The target was a stress-response A/B barrel domain-containing protein from Hyphomicrobiales.

Target sequence: MIQHCVFLRFKAAVQEAEKQAIYAAIADLKDVVPGMLEVKAGANVSPEGLASGYNDGFIVTFEDEMVRDYYLKHPKHVEVGERIVGATDGGLAGILVFDLAH

Starting minibinder sequence: MSSLRRRLERIERENERRAAALIEAFIERFEREMGQPVPEEFTPALRFLRESLRVSPPEDDEFAIEVHFRHIRRWVERNQ

Modelled complex:
């Protein structure tokens, strides 16, 4: 199992509707990426003050690394990735990725 | 202009033929290796795979095919 964790610093002007549209576009990849199991998305609800501005994000569960690698290169993922970069504060700097294998 | 459009149309037709041939080969291989046709519940998945092959670089074909083939094989093995 791979937990692909993507933490985001959205630009201040980005509305909740755009965040939800991005998450829906990620979830739609389940139709075209065999072995993509689950997407969970939302706001960072930690009370500790340790978010460093990464106040939103999503987690994708994959069967294994092969499925995760196919997801990353899929044309529809590339499209959503460009949308995310356009919505984040500082582009790539506003994206933090953490992959956990278990 | 007219020359560019004809070149783009040729490339699109080539990609369509390549994707169609890969799907036919996928189905034939599956029947050969698994002793049964691809289950009908995967018809939409194969349609999506064909479109992905059509728009993706040819060097990615083998990877896309193996991910899908392995998935369907595992599903069949679990449901027997």
């Amino acid at each position: 199992m791979i937990q692909h964790c993507v933490f985001l610093r959205f630009k201040a002007a980005v509305q909740e509707a755009e965040k939800q549209a991005i998450y829906a576009a990620i979830a739609d990849l389940k139709d075209v990426v065999p072995g993509m199991l689950e997407v969970k998305a939302g706001a960072n609800v930690s009370p500790e003050g340790l978010a460093s501005g990464y106040n939103d994000g999503f987690i994708v569960t994959f069967e294994d690394e092969m499925v995760r690698d196919y997801y990353l290169k899929h044309p529809k993922h590339v499209e959503v990735g460009e949308r995310i970069v356009g919505a984040t504060d500082g582009g790539l700097a506003g994206i933090l990725v953490f992959d956990l294998a278990h | 202009m007219s020359s560019l459009r004809r070149r783009l149309e040729r490339i699109e037709r080539e990609n369509e033929r390549r994707a169609a041939a890969l799907i036919e080969a996928f189905i034939e291989r599956f029947e050969r290796e698994m002793g049964q046709p691809v289950p009908e519940e995967f018809t939409p998945a194969l349609r999506f795979l064909r479109e992905s092959l059509r728009v993706s670089p040819p060097e990615d074909d083998e990877f896309a095919i193996e991910v899908h083939f392995r998935h369907i094989r595992r599903w069949v093995e679990r449901n027997q």

All structures here were computer models, and every effect on binding was predicted from those models rather than measured.

## Mutant 1: positions 25, 43, 66 and 67

The starting binder received A to E at position 25, T to E at 43, E to R at 66 and V to F at 67. Its A25 and T43 had no steady contact with the target and E66 only grazed target M66, whereas V67, on helix 3, sat against target P34, M66 and Y70.

The calculation strongly disfavored this mutant and found no reliable bound arrangement. Crowding by the larger F67 was a plausible cause, though no replacement was isolated.

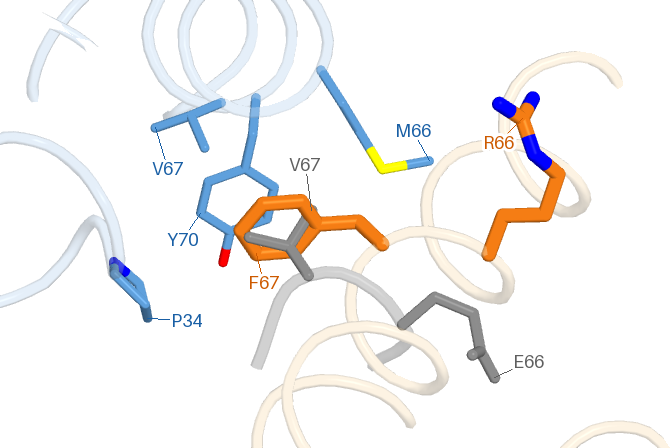
V to F at position 67 and E to R at 66, with old side chains in gray, new ones in orange, and target P34, M66, V67 and Y70 in blue. The close-ups each come from a single predicted structure, whose polar contacts are dashed; the text counts only contacts that most of the models share.

## Mutant 2: position 52

S to V at position 52 changed a helix 2 residue that hydrogen-bonded to target H74. It was predicted to be very harmful, and the binder could not be placed with confidence. Valine has no hydroxyl, so H74 was probably left without a polar partner.

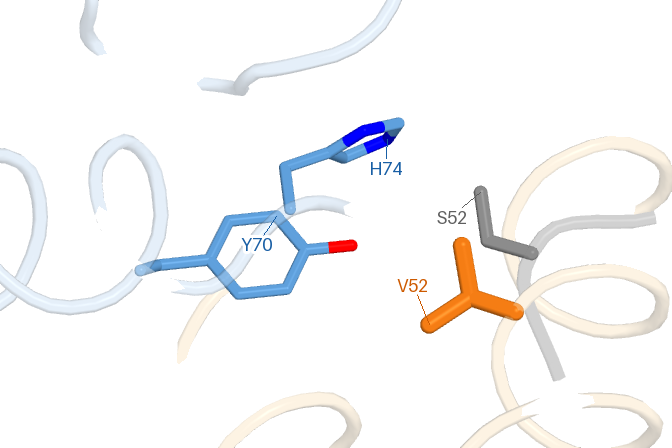
S to V at position 52, beside target Y70 and H74.

## Mutant 3: position 48

F to L at position 48 replaced a ring on helix 2 that rested on target D31 and V32. The modelled interaction got stronger, and this mutant became the current lead. Leucine touched the same residues, and binder D60 now lay against target K73, its existing salt-bridge partner. The smaller side chain may have let the helices settle more comfortably.

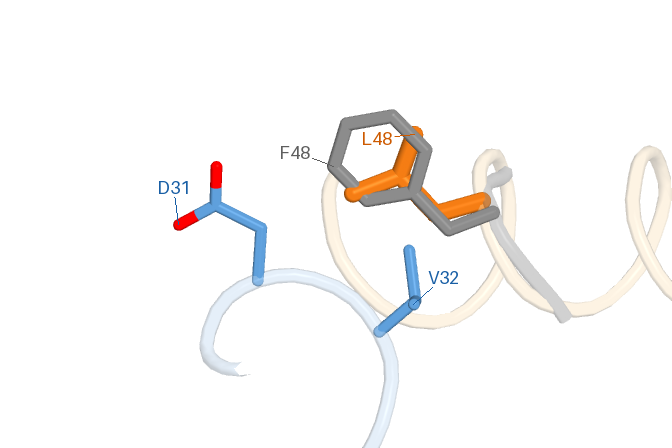
F to L at position 48, with target D31 and V32.

## Mutant 4: position 74

R to K at position 74 altered a helix 3 residue that formed salt bridges with target E63 and D64. The replacement was predicted to be harmless but brought no gain, and was not kept. Lysine bridged only to E63, suggesting that retaining a positive charge near this acidic patch was sufficient.

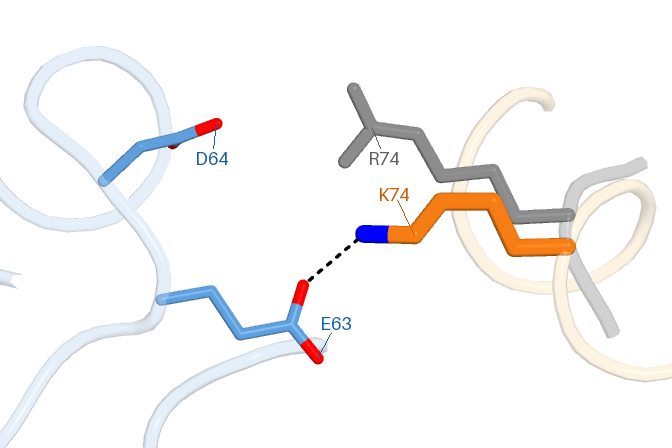
R to K at position 74, with target E63 and D64.

## Mutant 5: positions 49, 52, 66 and 70

This mutant combined L to D at position 49, S to Q at 52, E to S at 66 and R to H at 70. Binder L49 and E66 had brushed target Y70 and M66, respectively. S52 had hydrogen-bonded to target H74, and R70 had paired with target D64 while leaning on M66.

The modelled interaction became far weaker, with no dependable pose. Disturbing the polar contacts or putting a charge beside target Y70 could each have contributed.

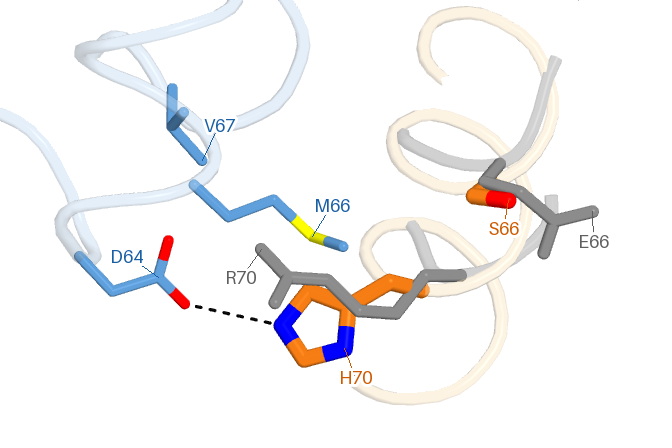
R to H at position 70 and E to S at 66, near target D64, M66 and V67.

## Mutant 6: positions 48, 49, 63 and 64

The replacements were L to A at position 48, L to Y at 49, F to Y at 63 and A to S at 64. In the current lead, L48 touched target D31 and V32, and F63 lay across target M66, D69, Y70 and K73. Binder A64 also met Y70, as did L49, faintly.

The set was heavily disfavored by the calculation, and no convincing complex emerged. Reshaping so much of the surface around target Y70 may have spoiled the fit.

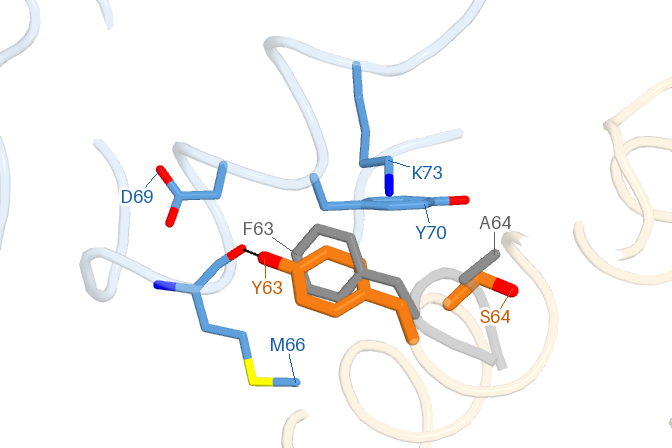
F to Y at position 63 and A to S at 64, with target M66, D69, Y70 and K73.

## Mutant 7: position 68

H to N at position 68 removed a ring on helix 3 that contacted target P34 and Y70. This was predicted to be very harmful. Asparagine still reached P34 but not Y70, so in this setting the smaller side chain probably left a gap beside the tyrosine.

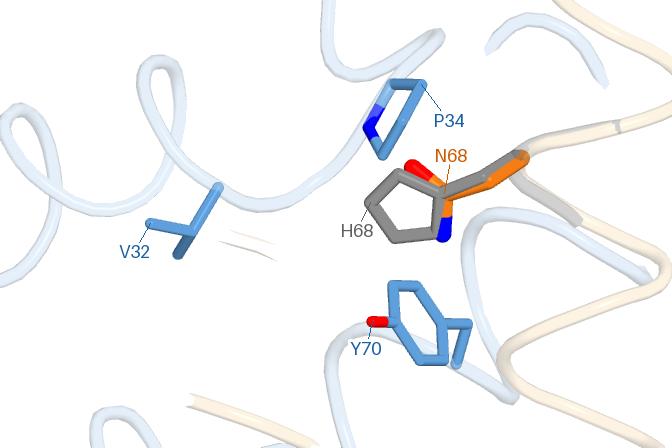
H to N at position 68, near target V32, P34 and Y70.

## Mutant 8: position 67

V to M at position 67 lengthened the side chain nestled among target P34, M66 and Y70. The modelled interaction got weaker. Methionine kept M66 and Y70 but traded P34 for the target's own V67. A compact, branched residue seemed to suit this hydrophobic spot better than a long, flexible one.

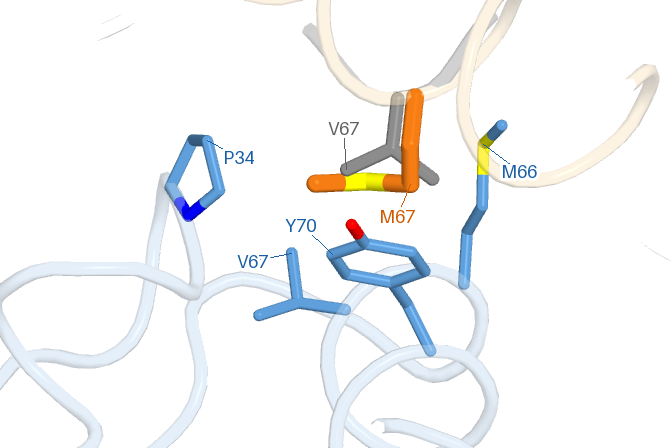
V to M at binder position 67, among target P34, M66, V67 and Y70.

## Mutant 9: position 64

A to W at position 64 put an indole where a methyl group had met target Y70. The calculation disfavored it by a wide margin and could not settle on a bound pose. There was probably too little room for tryptophan between helix 3 and the tyrosine.

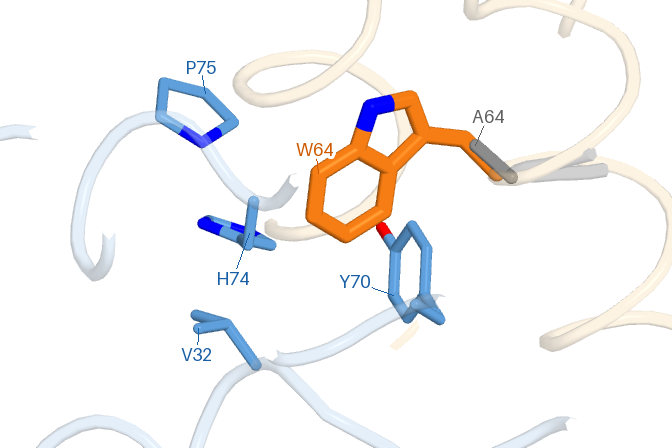
A to W at position 64, overlaid on the current lead's pose, with target V32, Y70, H74 and P75.

## Mutant 10: positions 49, 60, 63 and 70

Here L to T at position 49 came with D to F at 60, F to T at 63 and R to L at 70. Binder L49 had skimmed target Y70, and F63 had covered target M66, D69, Y70 and K73. Binder D60 and R70 had formed salt bridges with target K73 and D64, respectively.

Together they were predicted to be severely harmful, leaving no trustworthy placement. Losing the charge pairs along with a broad aromatic contact was a likely reason, but the effects could not be separated.

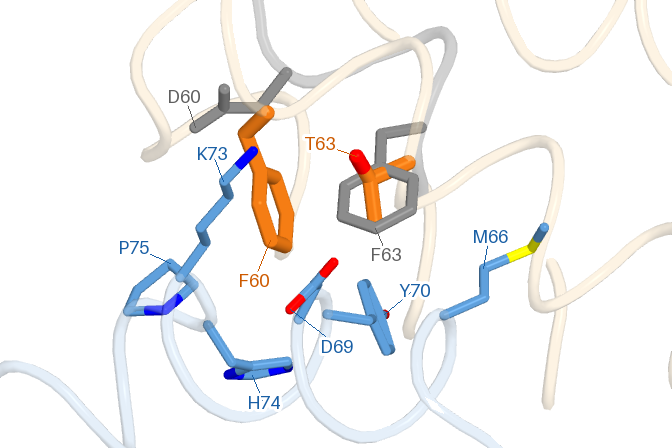
F to T at position 63 and D to F at 60, facing target M66, D69, Y70 and K73.

## Mutant 11: positions 49, 63, 70 and 78

This mutant carried L to A at position 49, F to Y at 63, R to L at 70 and R to A at 78. Binder L49 had scarcely reached target Y70, and R78 had no steady partner. F63 had spanned target M66, D69, Y70 and K73, while R70 had engaged target D64 and M66.

The modelled interaction stayed about the same, and the current lead was retained. Y63 lay on target M66, D69 and Y70 and hydrogen-bonded to the M66 backbone. L70 kept only M66, and A49 and A78 made no lasting contact. Elsewhere, binder S56 met target P75, while L48 lost target V32. The new contacts may have offset the missing salt bridge.

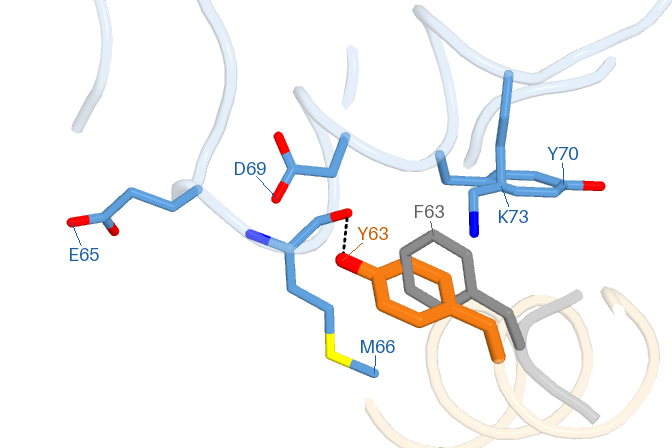
F to Y at position 63, with target E65, M66, D69, Y70 and K73.

## Mutant 12: position 64

A to N at position 64 introduced an amide where alanine had touched target Y70. It was strongly disfavored by the calculation. N64 kept that contact and hydrogen-bonded to target K73, and binder H71 gained a hydrogen bond to target E63. However, binder V55 came away from target P75, and D60 no longer lay snugly against K73. The added bulk apparently shifted the binder, at a cost the new bonds did not repay.

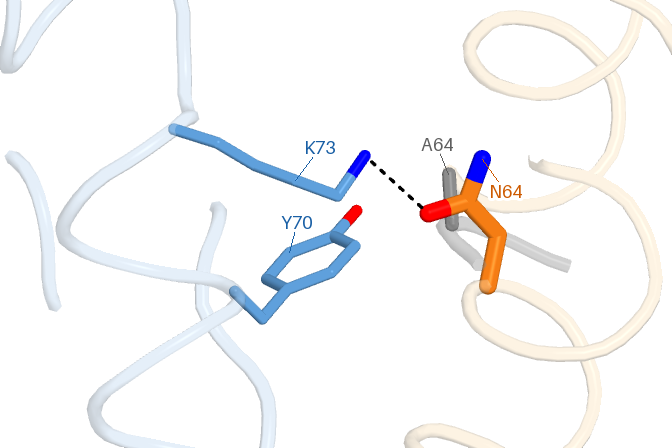
A to N at position 64, beside target Y70 and K73.

## Mutant 13: position 67

V to N at position 67 swapped the residue lying against target P34, M66 and Y70 for a polar one of similar size. The modelled interaction weakened sharply, and the binder's placement became uncertain. Burying an amide among largely nonpolar neighbours probably cost it hydrogen bonds to water with little in return.

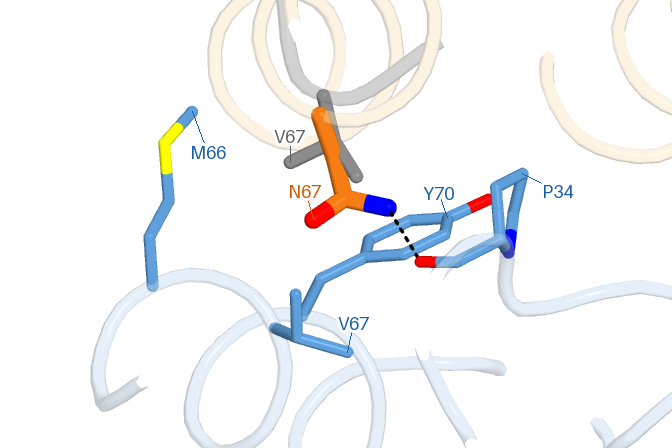
V to N at binder position 67, with target P34, M66, V67 and Y70.

## Mutant 14: positions 48, 52, 68 and 71

The replacements were L to D at position 48, S to V at 52, H to N at 68 and H to F at 71. Binder L48 had touched target D31 and V32, and S52 had hydrogen-bonded to target H74. Both binder histidines had rested on target P34, with H68 also meeting Y70.

The calculation strongly favored this mutant, which became the current lead with all four replacements. D48 kept target V32, hydrogen-bonded to H74 and formed a salt bridge with K76. V52 sat against target H74 and P75. N68 touched target P34 and Y70 and hydrogen-bonded to the tyrosine, while F71 spread over target P34, G35 and E63. More of helix 2 also joined in, with F42 reaching target P34 and A45 reaching V32 and P34.

The replacements at 52 and 68 had each been predicted to be very harmful alone, so their effects depended on context. One reading was that D48 took over as the polar partner of target H74, freeing position 52 to be hydrophobic. No single replacement could be credited with the gain.

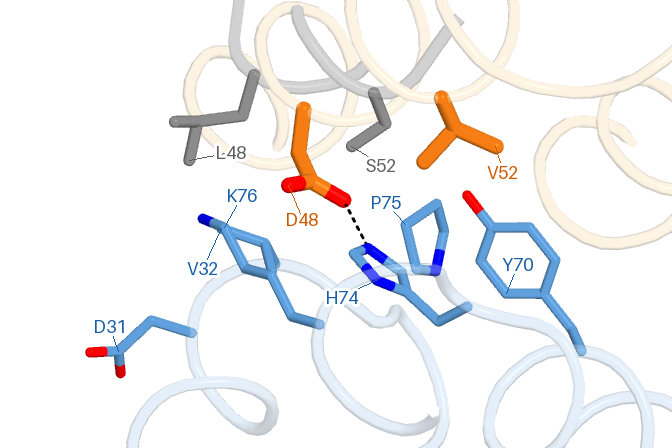
L to D at position 48 and S to V at 52, with target D31, V32, Y70, H74, P75 and K76.

## Mutant 15: position 48

D to V at position 48 changed the residue that touched target V32 and made polar contacts with H74 and K76. Relative to the new current lead, it was predicted to be very harmful, and no reliable complex was found. With valine at both 48 and 52, neither side chain could hydrogen-bond to target H74, echoing mutant 2. Losing the charge opposite K76 probably added to the cost.

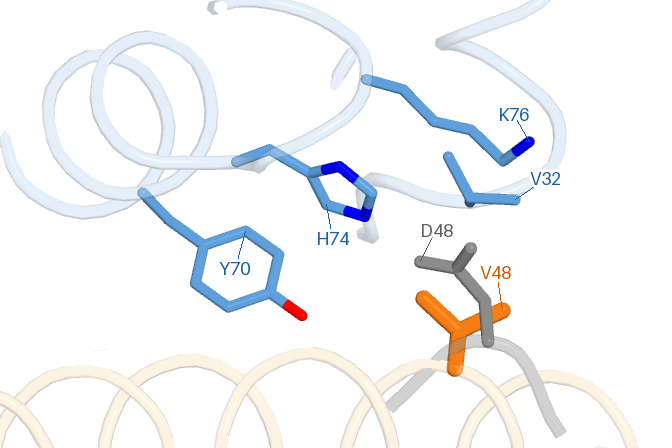
D to V at position 48, near target V32, Y70, H74 and K76.

## Mutant 16: position 68

N to Y at position 68 enlarged a residue that contacted target P34 and Y70 and hydrogen-bonded to the latter. The modelled interaction got much weaker. Y68 still touched both, but its hydrogen bond went to the backbone of target V32, and binder F42 and A45 lost their contacts. The large ring seemed to prop that part of helix 2 away from the target.

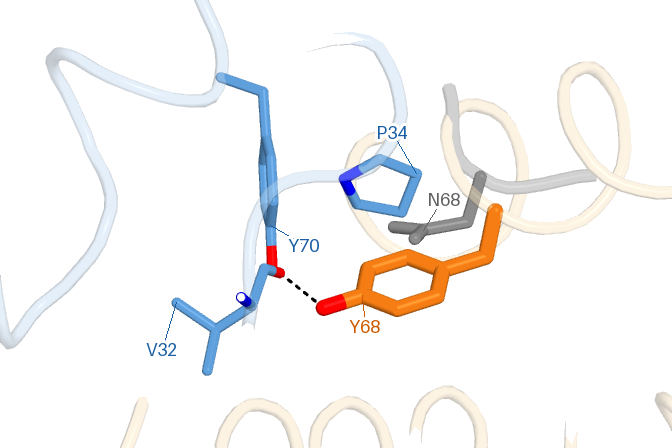
N to Y at position 68, with target V32, P34 and Y70.

## Mutant 17: positions 24, 38, 68 and 71

This mutant joined E to D at position 24, V to I at 38, N to Y at 68 and F to H at 71. Binder E24, on helix 1, and V38, in a loop, had no steady target contact. N68 had engaged target P34 and Y70, and F71 had covered target P34, G35 and E63.

It was heavily disfavored by the calculation and had no well-defined pose. Given mutant 16, Y68 may have been enough to explain this, and the other replacements' contributions remained unknown.

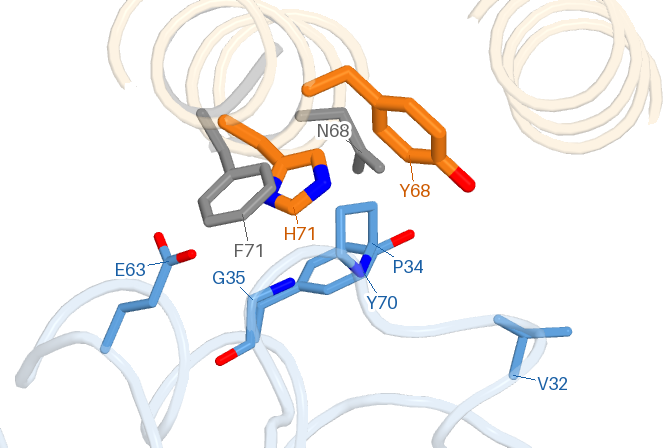
N to Y at position 68 and F to H at 71, near target V32, P34, G35, E63 and Y70.

## The final design

Mutant 14 was the best overall, with a confidently modelled interface and a far stronger predicted interaction than the start. It differed from the starting binder by F to D at position 48, S to V at 52, H to N at 68 and H to F at 71.

Final sequence: MSSLRRRLERIERENERRAAALIEAFIERFEREMGQPVPEEFTPALRDLREVLRVSPPEDDEFAIEVNFRFIRRWVERNQ

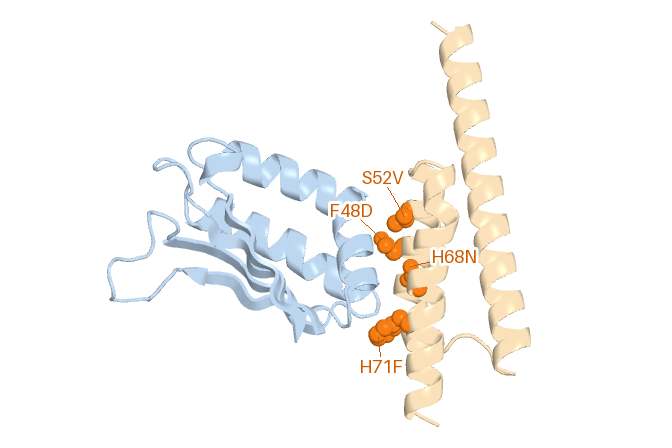
The whole final complex, with the target in pale blue, the binder in pale orange and the side chains that differ from the start as orange spheres.

## What the predictions favored

The predictions favored a close fit of binder helix 3 against target P34, M66 and Y70. That meant an aromatic ring at position 63, a tiny alanine at 64 and a compact, hydrophobic valine at 67. In the best combination, a small amide at 68 hydrogen-bonded to target Y70, and phenylalanine at 71 covered target P34 and G35.

On helix 2, the favored pairing was an acidic D48 facing target H74 and K76 with a hydrophobic V52 against H74 and P75. Binder V55 also met P75, while F42 and A45 extended the interface around target P34. Complementary charges completed it: binder D60 paired with target K73, R70 and R74 with target D64, and R78 with target E63. Some of these looked flexible, since an earlier lead tolerated lysine at 74 and, alongside other replacements, leucine at 70.

The predictions argued against larger residues at 64, longer or polar ones at 67, tyrosine at 68, and leaving target H74 without a hydrogen-bonding partner at 48 or 52. New hydrogen bonds did not reliably make up for lost packing. V52 and N68 were favored only as part of the set with D48 and F71, so the calculations supported keeping those four together.